Designing a nanobody against a Micromonospora acyl carrier protein

The target was an acyl carrier protein from Micromonospora: MSATTWPAPFEAILRRYLAAVSTDEDVPAEPLVDLGLDSLRATALLTELEKEFGVDFGDEVLDPALFSSAGHMWTVVQGLMGDSSSRAPQ

The starting binder was this nanobody, numbered sequentially along its chain: QLQLVESGGGLVQAGGSLRLSCTASGSIDIAGWFRQGPGKEREFVAVIRGTGGRKYYVDSVKGRFTISRDNAKNTLYLQMNSLKSEDTAVYYCAALGFSGGAYHYWGKGTRVTVSS

Structure prediction before any mutation:
């Protein structure tokens, strides 16, 4: 059993865009491009994450490291949630 | 390999306007502008992404600069209005590519000088 570092909603969204990941295994710690992500799917993934978590990636979308692993992407989302917590809509 | 070529820089008086262009050798989807002022680190200016053209700007240029894209021409634009001396910099076009991995592609820059 592997411990996840991200919540179930993040994983559910992420897996829709990672065609190379089997449903019965953990998401590998590999670059998302190597797990089946392309530029069109990357844009859709980011948009869904922004909607789900109430964040705006802003300039982070231009940093290739954003796509270097699922863990790193979650770290960025989590940081953006912390920055906007005082502005969260009701 | 994606190539990016900026143009449109020049000398302009404060309060003036310039339009920068960045022509890419292929399709661009996530692309933006950075700038580097004299003796400063390169800083983010603006980014555009996706078919809907979602945009994001650094606070210091909001309301003055507009990023846009013409996909038929593989060209990214930066319309700069109400220019200030603080906007003096070399402006770089940047794009994120996903061919064989995630890569940062950069142009060689175009110089903008804003005189008072």
């Amino acid at each position: 059993m592997s411990a996840t570092t991200w919540p179930a909603p993040f994983e559910a969204i992420l897996r829709r865009y990672l065609a190379a990941v089997s449903t019965d295994e953990d998401v590998p710690a590999e670059p998302l491009v190597d797990l089946g992500l392309d530029s069109l799917r990357a844009t859709a993934l980011l948009t869904e994450l922004e909607k789900e978590f109430g964040v705006d990636f802003g300039d982070e979308v231009l940093d290739p490291a954003l796509f270097s692993s699922a863990g790193h992407m979650w770290t960025v989302v989590q940081g953006l949630m912390g920055d906007s917590s005082s502005r969260a809509p009701q | 390999q994606l190539q990016l070529v900026e143009s449109g820089g020049g000398l302009v008086q404060a309060g003036g306007s310039l339009r920068l262009s960045c022509t890419a050798s292929g399709s661009i989807d996530i692309a933006g502008w950075f700038r580097q002022g004299p003796g400063k680190e390169r800083e983010f200016v603006a980014v555009i992404r996706g078919t809907g053209g979602r945009k994001y700007y650094v606070d210091s240029v909001k309301g003055r600069f507009t990023i846009s894209r013409d996909n038929a021409k593989n060209t990214l634009y930066l319309q700069m209005n109400s220019l200030k001396s603080e906007d003096t910099a070399v402006y770089y076009c940047a794009a994120l590519g996903f061919s064989g991995g995630a890569y940062h592609y950069w142009g060689k820059g175009t110089r903008v000088t804003v005189s008072s």

Every structure and every effect on binding described here was computed, not measured.

The first design carried F98T. The binder's F98 rested its ring against V33, D38, S39, A42 and F67 of the target. With threonine there, the design ranked far lower than the start, and no reliable complex emerged. A short, polar side chain probably could not cover this partly hydrophobic patch.

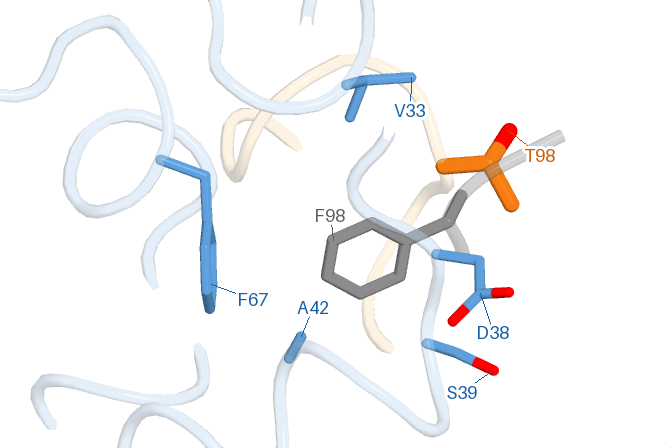
F98T laid onto the earlier pose, with the old side chain gray, the new one orange, and target V33, D38, S39, A42 and F67 blue. In every panel, a dashed line is a polar contact in that particular model; the text follows the consensus of the predictions, so the two can differ.

Next, again from the starting sequence, came H104N. The binder's histidine hydrogen-bonded to the backbone of target L62 and lay against both L62 and P64. Predicted binding was far weaker, and the binder could not be placed with confidence. Asparagine can form hydrogen bonds too, so its shape or orientation may have been the difficulty.

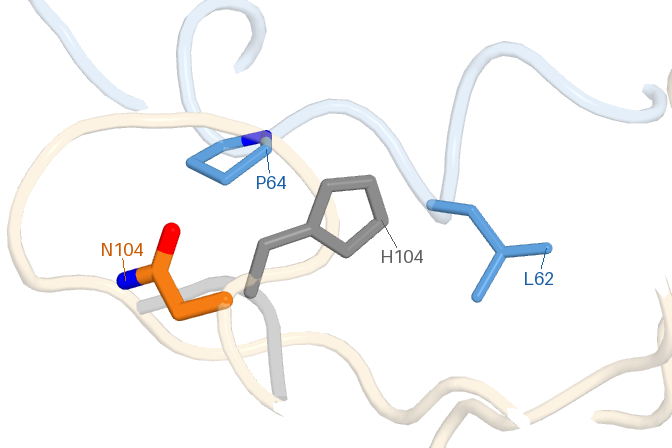
H104N laid onto the earlier pose, beside target L62 and P64.

T51P changed a binder threonine that had no consistent contact with the target. This design outperformed the start in silico. The proline settled against target L40, and its nonpolar ring plausibly added hydrophobic contact, perhaps while stiffening the binder's loop. The T51P design became the current lead.

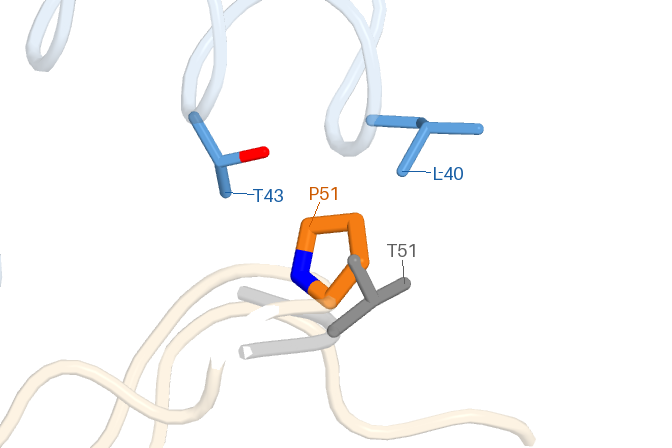
T51P with target L40 and T43.

On that background, V47Y replaced a binder valine that sat against target V61 and L62. The design ranked lower than the current lead. Tyrosine kept both neighbors, reached target G58 and hydrogen-bonded to its backbone, so the contacts alone did not explain the decline. One possibility was that the larger ring fitted less comfortably than valine.

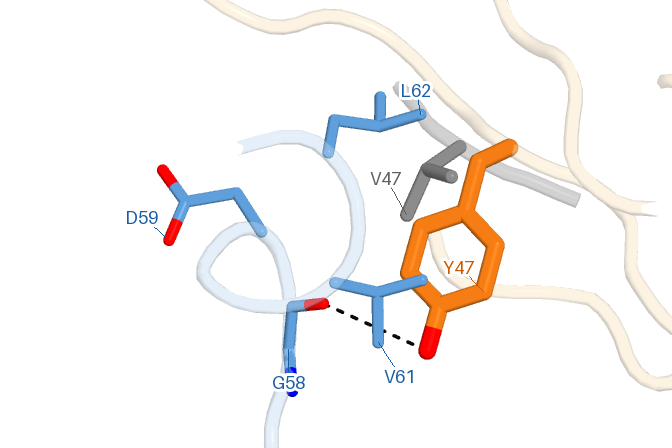
V47Y with target G58, D59, V61 and L62.

F98Q returned to the binder phenylalanine that covered target V33, D38, S39, A42 and F67. It was predicted to bind far worse than the current lead and gave no trustworthy pose. Glutamine is longer than threonine but also polar, which suggested that this patch needed a hydrophobic partner as well as reach.

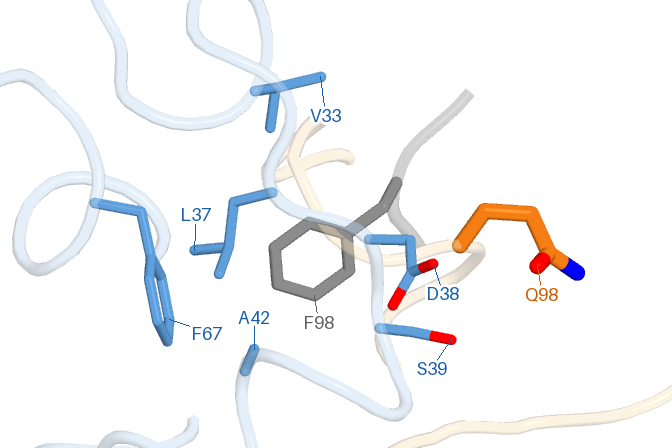
F98Q laid onto the earlier pose, among target V33, L37, D38, S39, A42 and F67.

The binder's R49 formed a salt bridge with target E50 and leaned on target V61, and R49N exchanged it for a short, neutral amide. The design underperformed the current lead by a wide margin in silico. Its placement was uncertain, but asparagine was probably too short to reach both the glutamate and the valine.

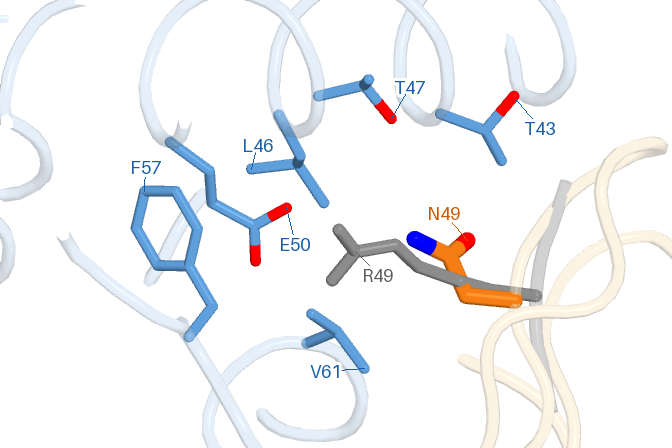
R49N laid onto the earlier pose, near target L46, T47, E50 and V61.

V47W put tryptophan where the binder's valine met target V61 and L62. Predicted binding was far weaker than for the current lead, with no dependable model of the complex. Tyrosine had cost something here and tryptophan cost more, a trend consistent with limited room beside these helical target residues.

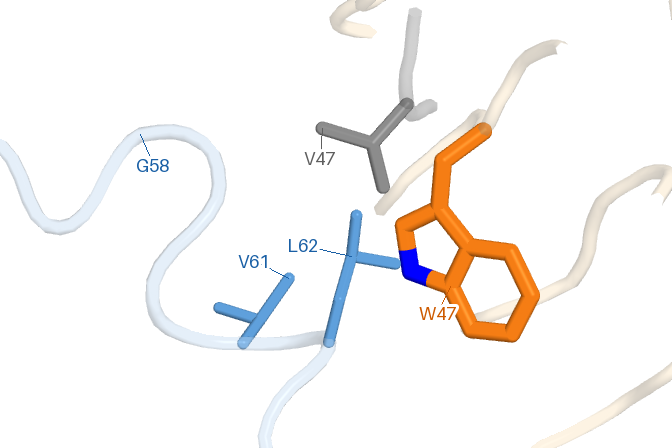
V47W with target G58, V61 and L62.

L96Y/F98L altered two nearby binder residues. L96 touched target P64 and F67, while F98 shared F67 and extended over V33, D38, S39 and A42. The pair ranked far lower than the current lead and yielded no convincing pose. Hydrophobic packing around target F67 may have been disrupted, though this design alone could not show which substitution was responsible.

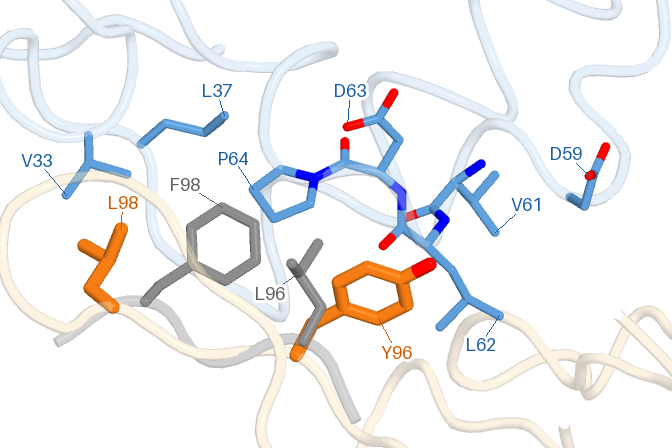
L96Y/F98L laid onto the earlier pose, near target V33, L37, V61, L62 and P64.

Another pair, D29N/R49E, changed the binder's charges. In the current lead, D29 touched and hydrogen-bonded to target S39, and R49 engaged target E50 and V61. The design was predicted to bind far worse, and its position on the target was unresolved. A glutamate facing E50 could have turned attraction into repulsion, but the effect of D29N could not be separated out.

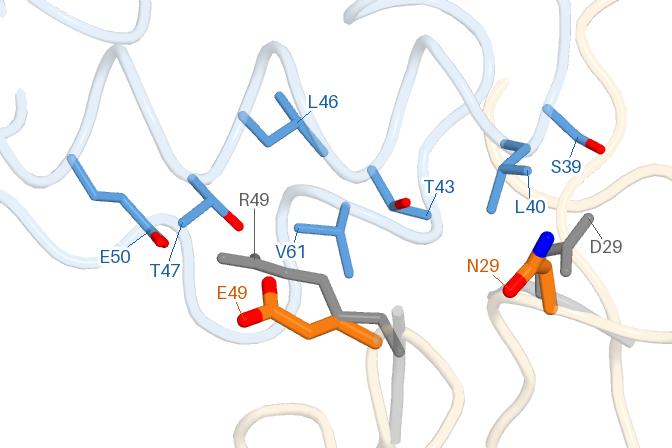
D29N/R49E laid onto the earlier pose, near target S39, T43, E50 and V61.

G50S/H104Y involved a binder glycine that only grazed target T43, and the histidine that met target L62 and P64. It underperformed the current lead in silico. Serine still just brushed T43, while tyrosine preserved both the packing and the hydrogen bond to the L62 backbone. These essentially unchanged contacts offered no explanation, and neither substitution could be singled out.

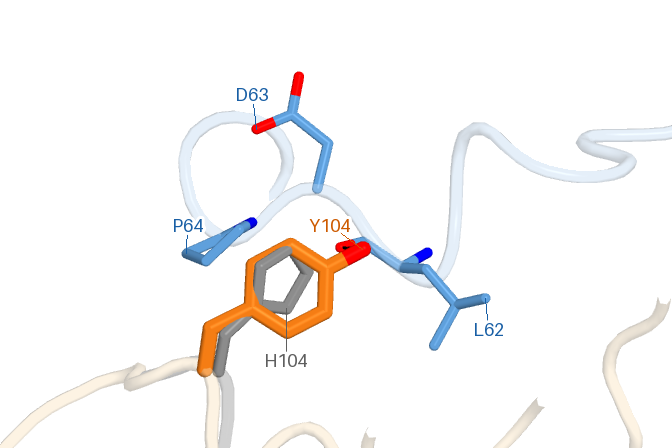
H104Y with target L62, D63 and P64.

H104T placed a small, branched side chain at the same binder position, where histidine lay against target L62 and P64 and bonded to the L62 backbone. Predicted binding was stronger than for the current lead. Threonine retained the hydrogen bond while giving up the packing. Since asparagine had fared so poorly, smaller size was not a sufficient explanation, and threonine perhaps presented its polar group at a more suitable angle. The current lead now carried T51P/H104T.

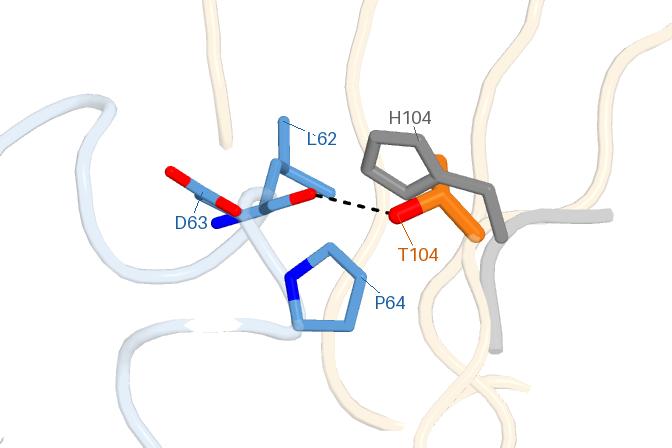
H104T with target L62, D63 and P64.

R49Y followed. In the current lead, the binder's arginine lay along target L46 and V61 and paired with E50. The design ranked about the same. Tyrosine hydrogen-bonded to E50 and contacted both E50 and V61, while elsewhere binder A102 lost touch with target F67. A positive charge was apparently dispensable if the side chain could reach E50 with a hydrogen bond donor and still cover V61. The current lead kept its arginine.

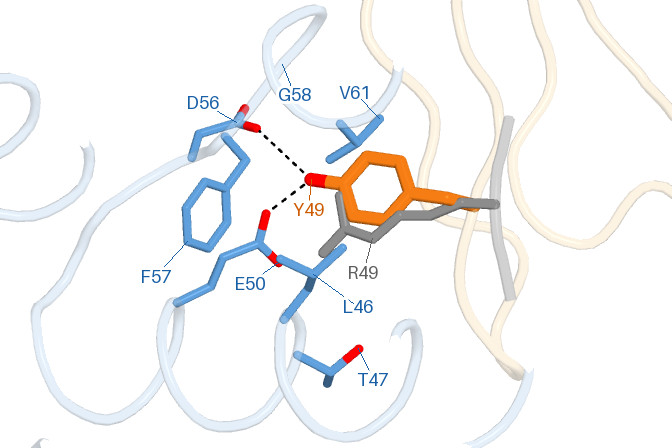
R49Y with target L46, E50, D56 and V61.

R49E, this time alone, reversed the charge of the binder residue facing target L46, E50 and V61. It ranked far below the current lead, and no credible pose was found. Repulsion from target E50 was the likely cause, and the result suggested that R49E could have been enough to account for the earlier D29N/R49E outcome.

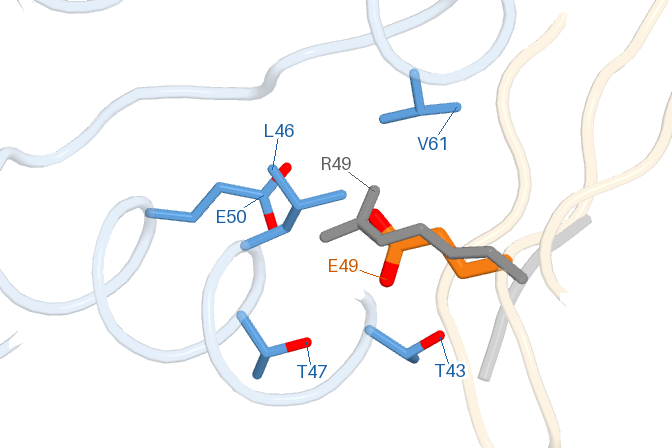
R49E laid onto the earlier pose, near target T43, L46, T47, E50 and V61.

Y103W enlarged a binder tyrosine that made only glancing contact with target P64. Predicted binding was far weaker than for the current lead. The tryptophan pressed against target L62, and the whole binder shifted. Binder D29 left target S39 for hydrogen bonds with A42 and T43, and binder I30 came away from target V61. Accommodating the larger ring seemed to have pulled the interface out of a more favorable arrangement.

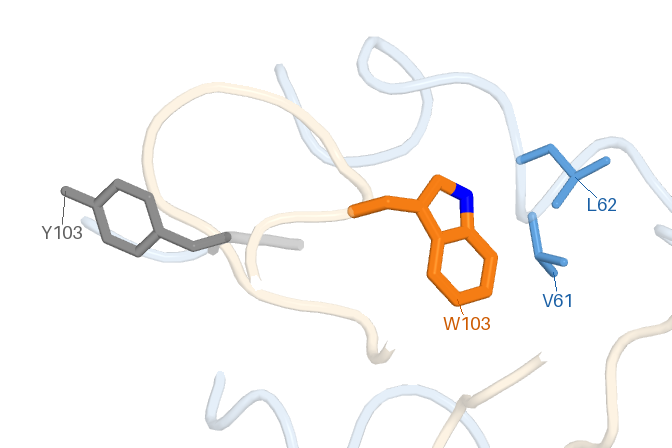
Y103W with the old binder laid onto the new pose, beside target V61 and L62.

F98L was then made by itself, replacing the binder ring that spanned target V33, D38, S39, A42 and F67. Predicted binding was about unchanged, and the current lead stayed. Leucine held on to V33 and F67, although binder D29 lost its hydrogen bond to target S39 and binder A102 its contact with F67. Set beside threonine and glutamine, this suggested that hydrophobic character mattered more than an aromatic ring. It also pointed to L96Y as the likelier problem in L96Y/F98L, though that design had lacked H104T.

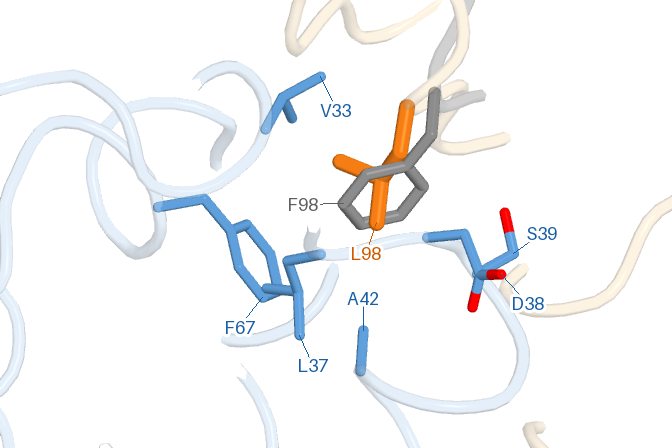
F98L with target V33, L37, D38, S39, A42 and F67.

I30W/A102F introduced two aromatic side chains into the binder. I30 had contacted target V61 and L62, and A102 target P64 and F67. The design greatly underperformed the current lead in silico. Tryptophan spread over target A42, T43, L46, V61 and F67 and hydrogen-bonded to T43, while phenylalanine reached V33, S39, A42, P64 and F67. Meanwhile, binder D29 lost its hold on S39. The two rings may have crowded the same stretch of surface, but their separate effects were unknown.

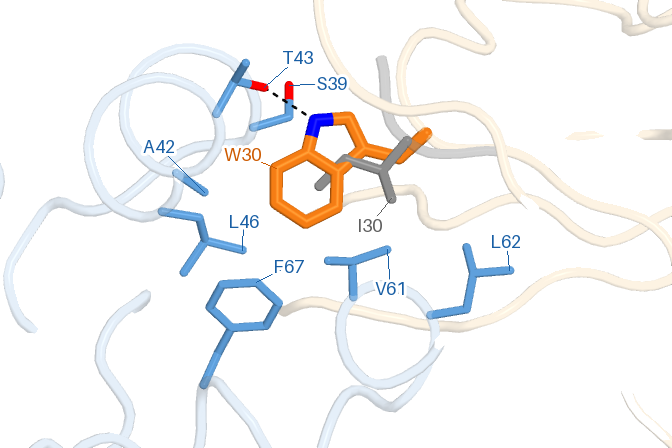
I30W with target A42, T43, L46, V61, L62 and F67.

R49K/G50N changed adjacent binder residues, the arginine at target L46, E50 and V61 and the glycine that skimmed target T43. It ranked roughly level with the current lead. Lysine formed salt bridges with target E50 and D56 and stayed against V61, while asparagine met T43 and hydrogen-bonded to T47. Binder P51 also gained contact with target T43, and binder Y56 and Y57 with target Q90, but binder R54 lost its salt bridge to D56. Gains and losses may have offset each other, and neither substitution was kept.

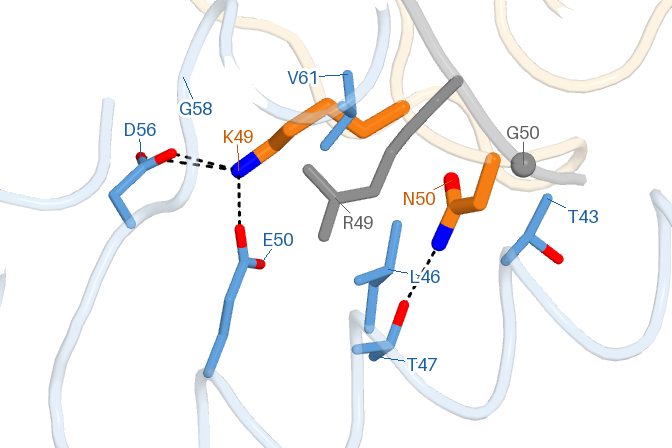
R49K/G50N with target T43, T47, E50, D56 and V61.

D29H/A102V replaced the binder aspartate that hydrogen-bonded to target S39 and the alanine that sat against target P64 and F67. This design was predicted to bind better than the current lead. Histidine gave up the hydrogen bond but lay against S39 and L40, and valine added target V33 to alanine's partners. Binder L96 also gained contact with target L62. A modest extension of nonpolar packing was a plausible reason, although neither substitution could be credited alone. Both were carried forward.

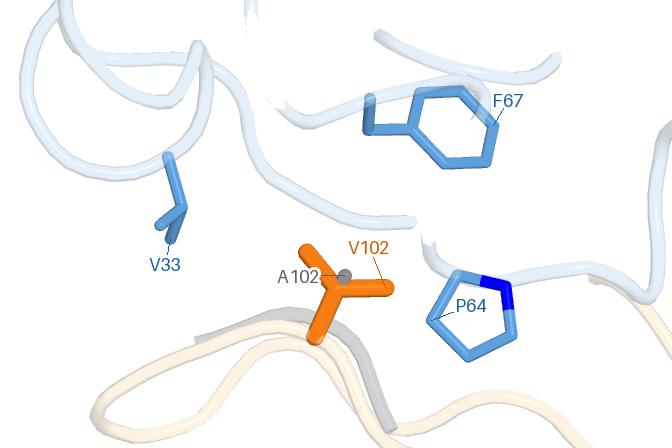
A102V with target V33, P64 and F67.

The best design overall, D29H/T51P/A102V/H104T, ranked far higher than the start and had a confidently predicted interface. Its sequence was: QLQLVESGGGLVQAGGSLRLSCTASGSIHIAGWFRQGPGKEREFVAVIRGPGGRKYYVDSVKGRFTISRDNAKNTLYLQMNSLKSEDTAVYYCAALGFSGGVYTYWGKGTRVTVSS

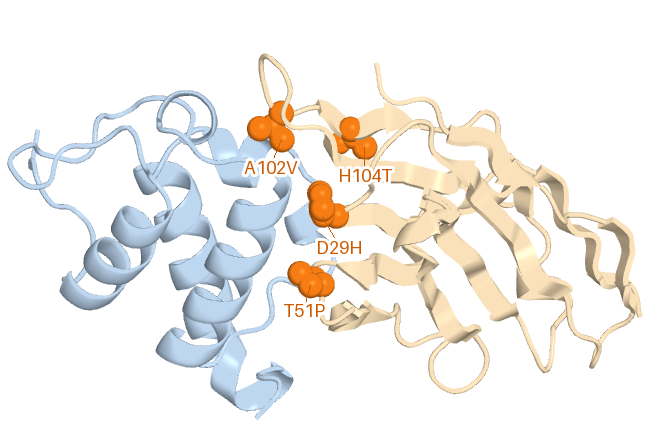
The whole final complex, with the target pale blue, the binder pale orange, and the side chains changed by D29H/T51P/A102V/H104T as orange spheres.

Taken together, the predictions favored a binder that covered target V33, V61, L62, P64 and F67 with closely fitting hydrophobic side chains. Binder I30, F34, F44, V47, L96, F98 and V102 supplied that surface. Position 98 did best with phenylalanine or leucine, and position 47 with the compact valine. Near target L40, the predictions favored proline at binder position 51, along with histidine at 29 when paired with valine at 102.

On the polar side, they favored threonine at binder position 104, bonded to the backbone of target L62. Position 49 called for a long hydrogen bond donor that reached target E50 and V61, with arginine, tyrosine and, alongside G50N, lysine performing comparably. Binder R54, which was never varied, added salt bridges to target E50 and D56. The predictions argued against polar residues at binder position 98, short or acidic ones at 49, asparagine at 104, large rings at 47, tryptophan at 103, and the pairs L96Y/F98L and I30W/A102F. On this target, extra contacts gained through aromatic bulk repeatedly came with weaker predicted binding.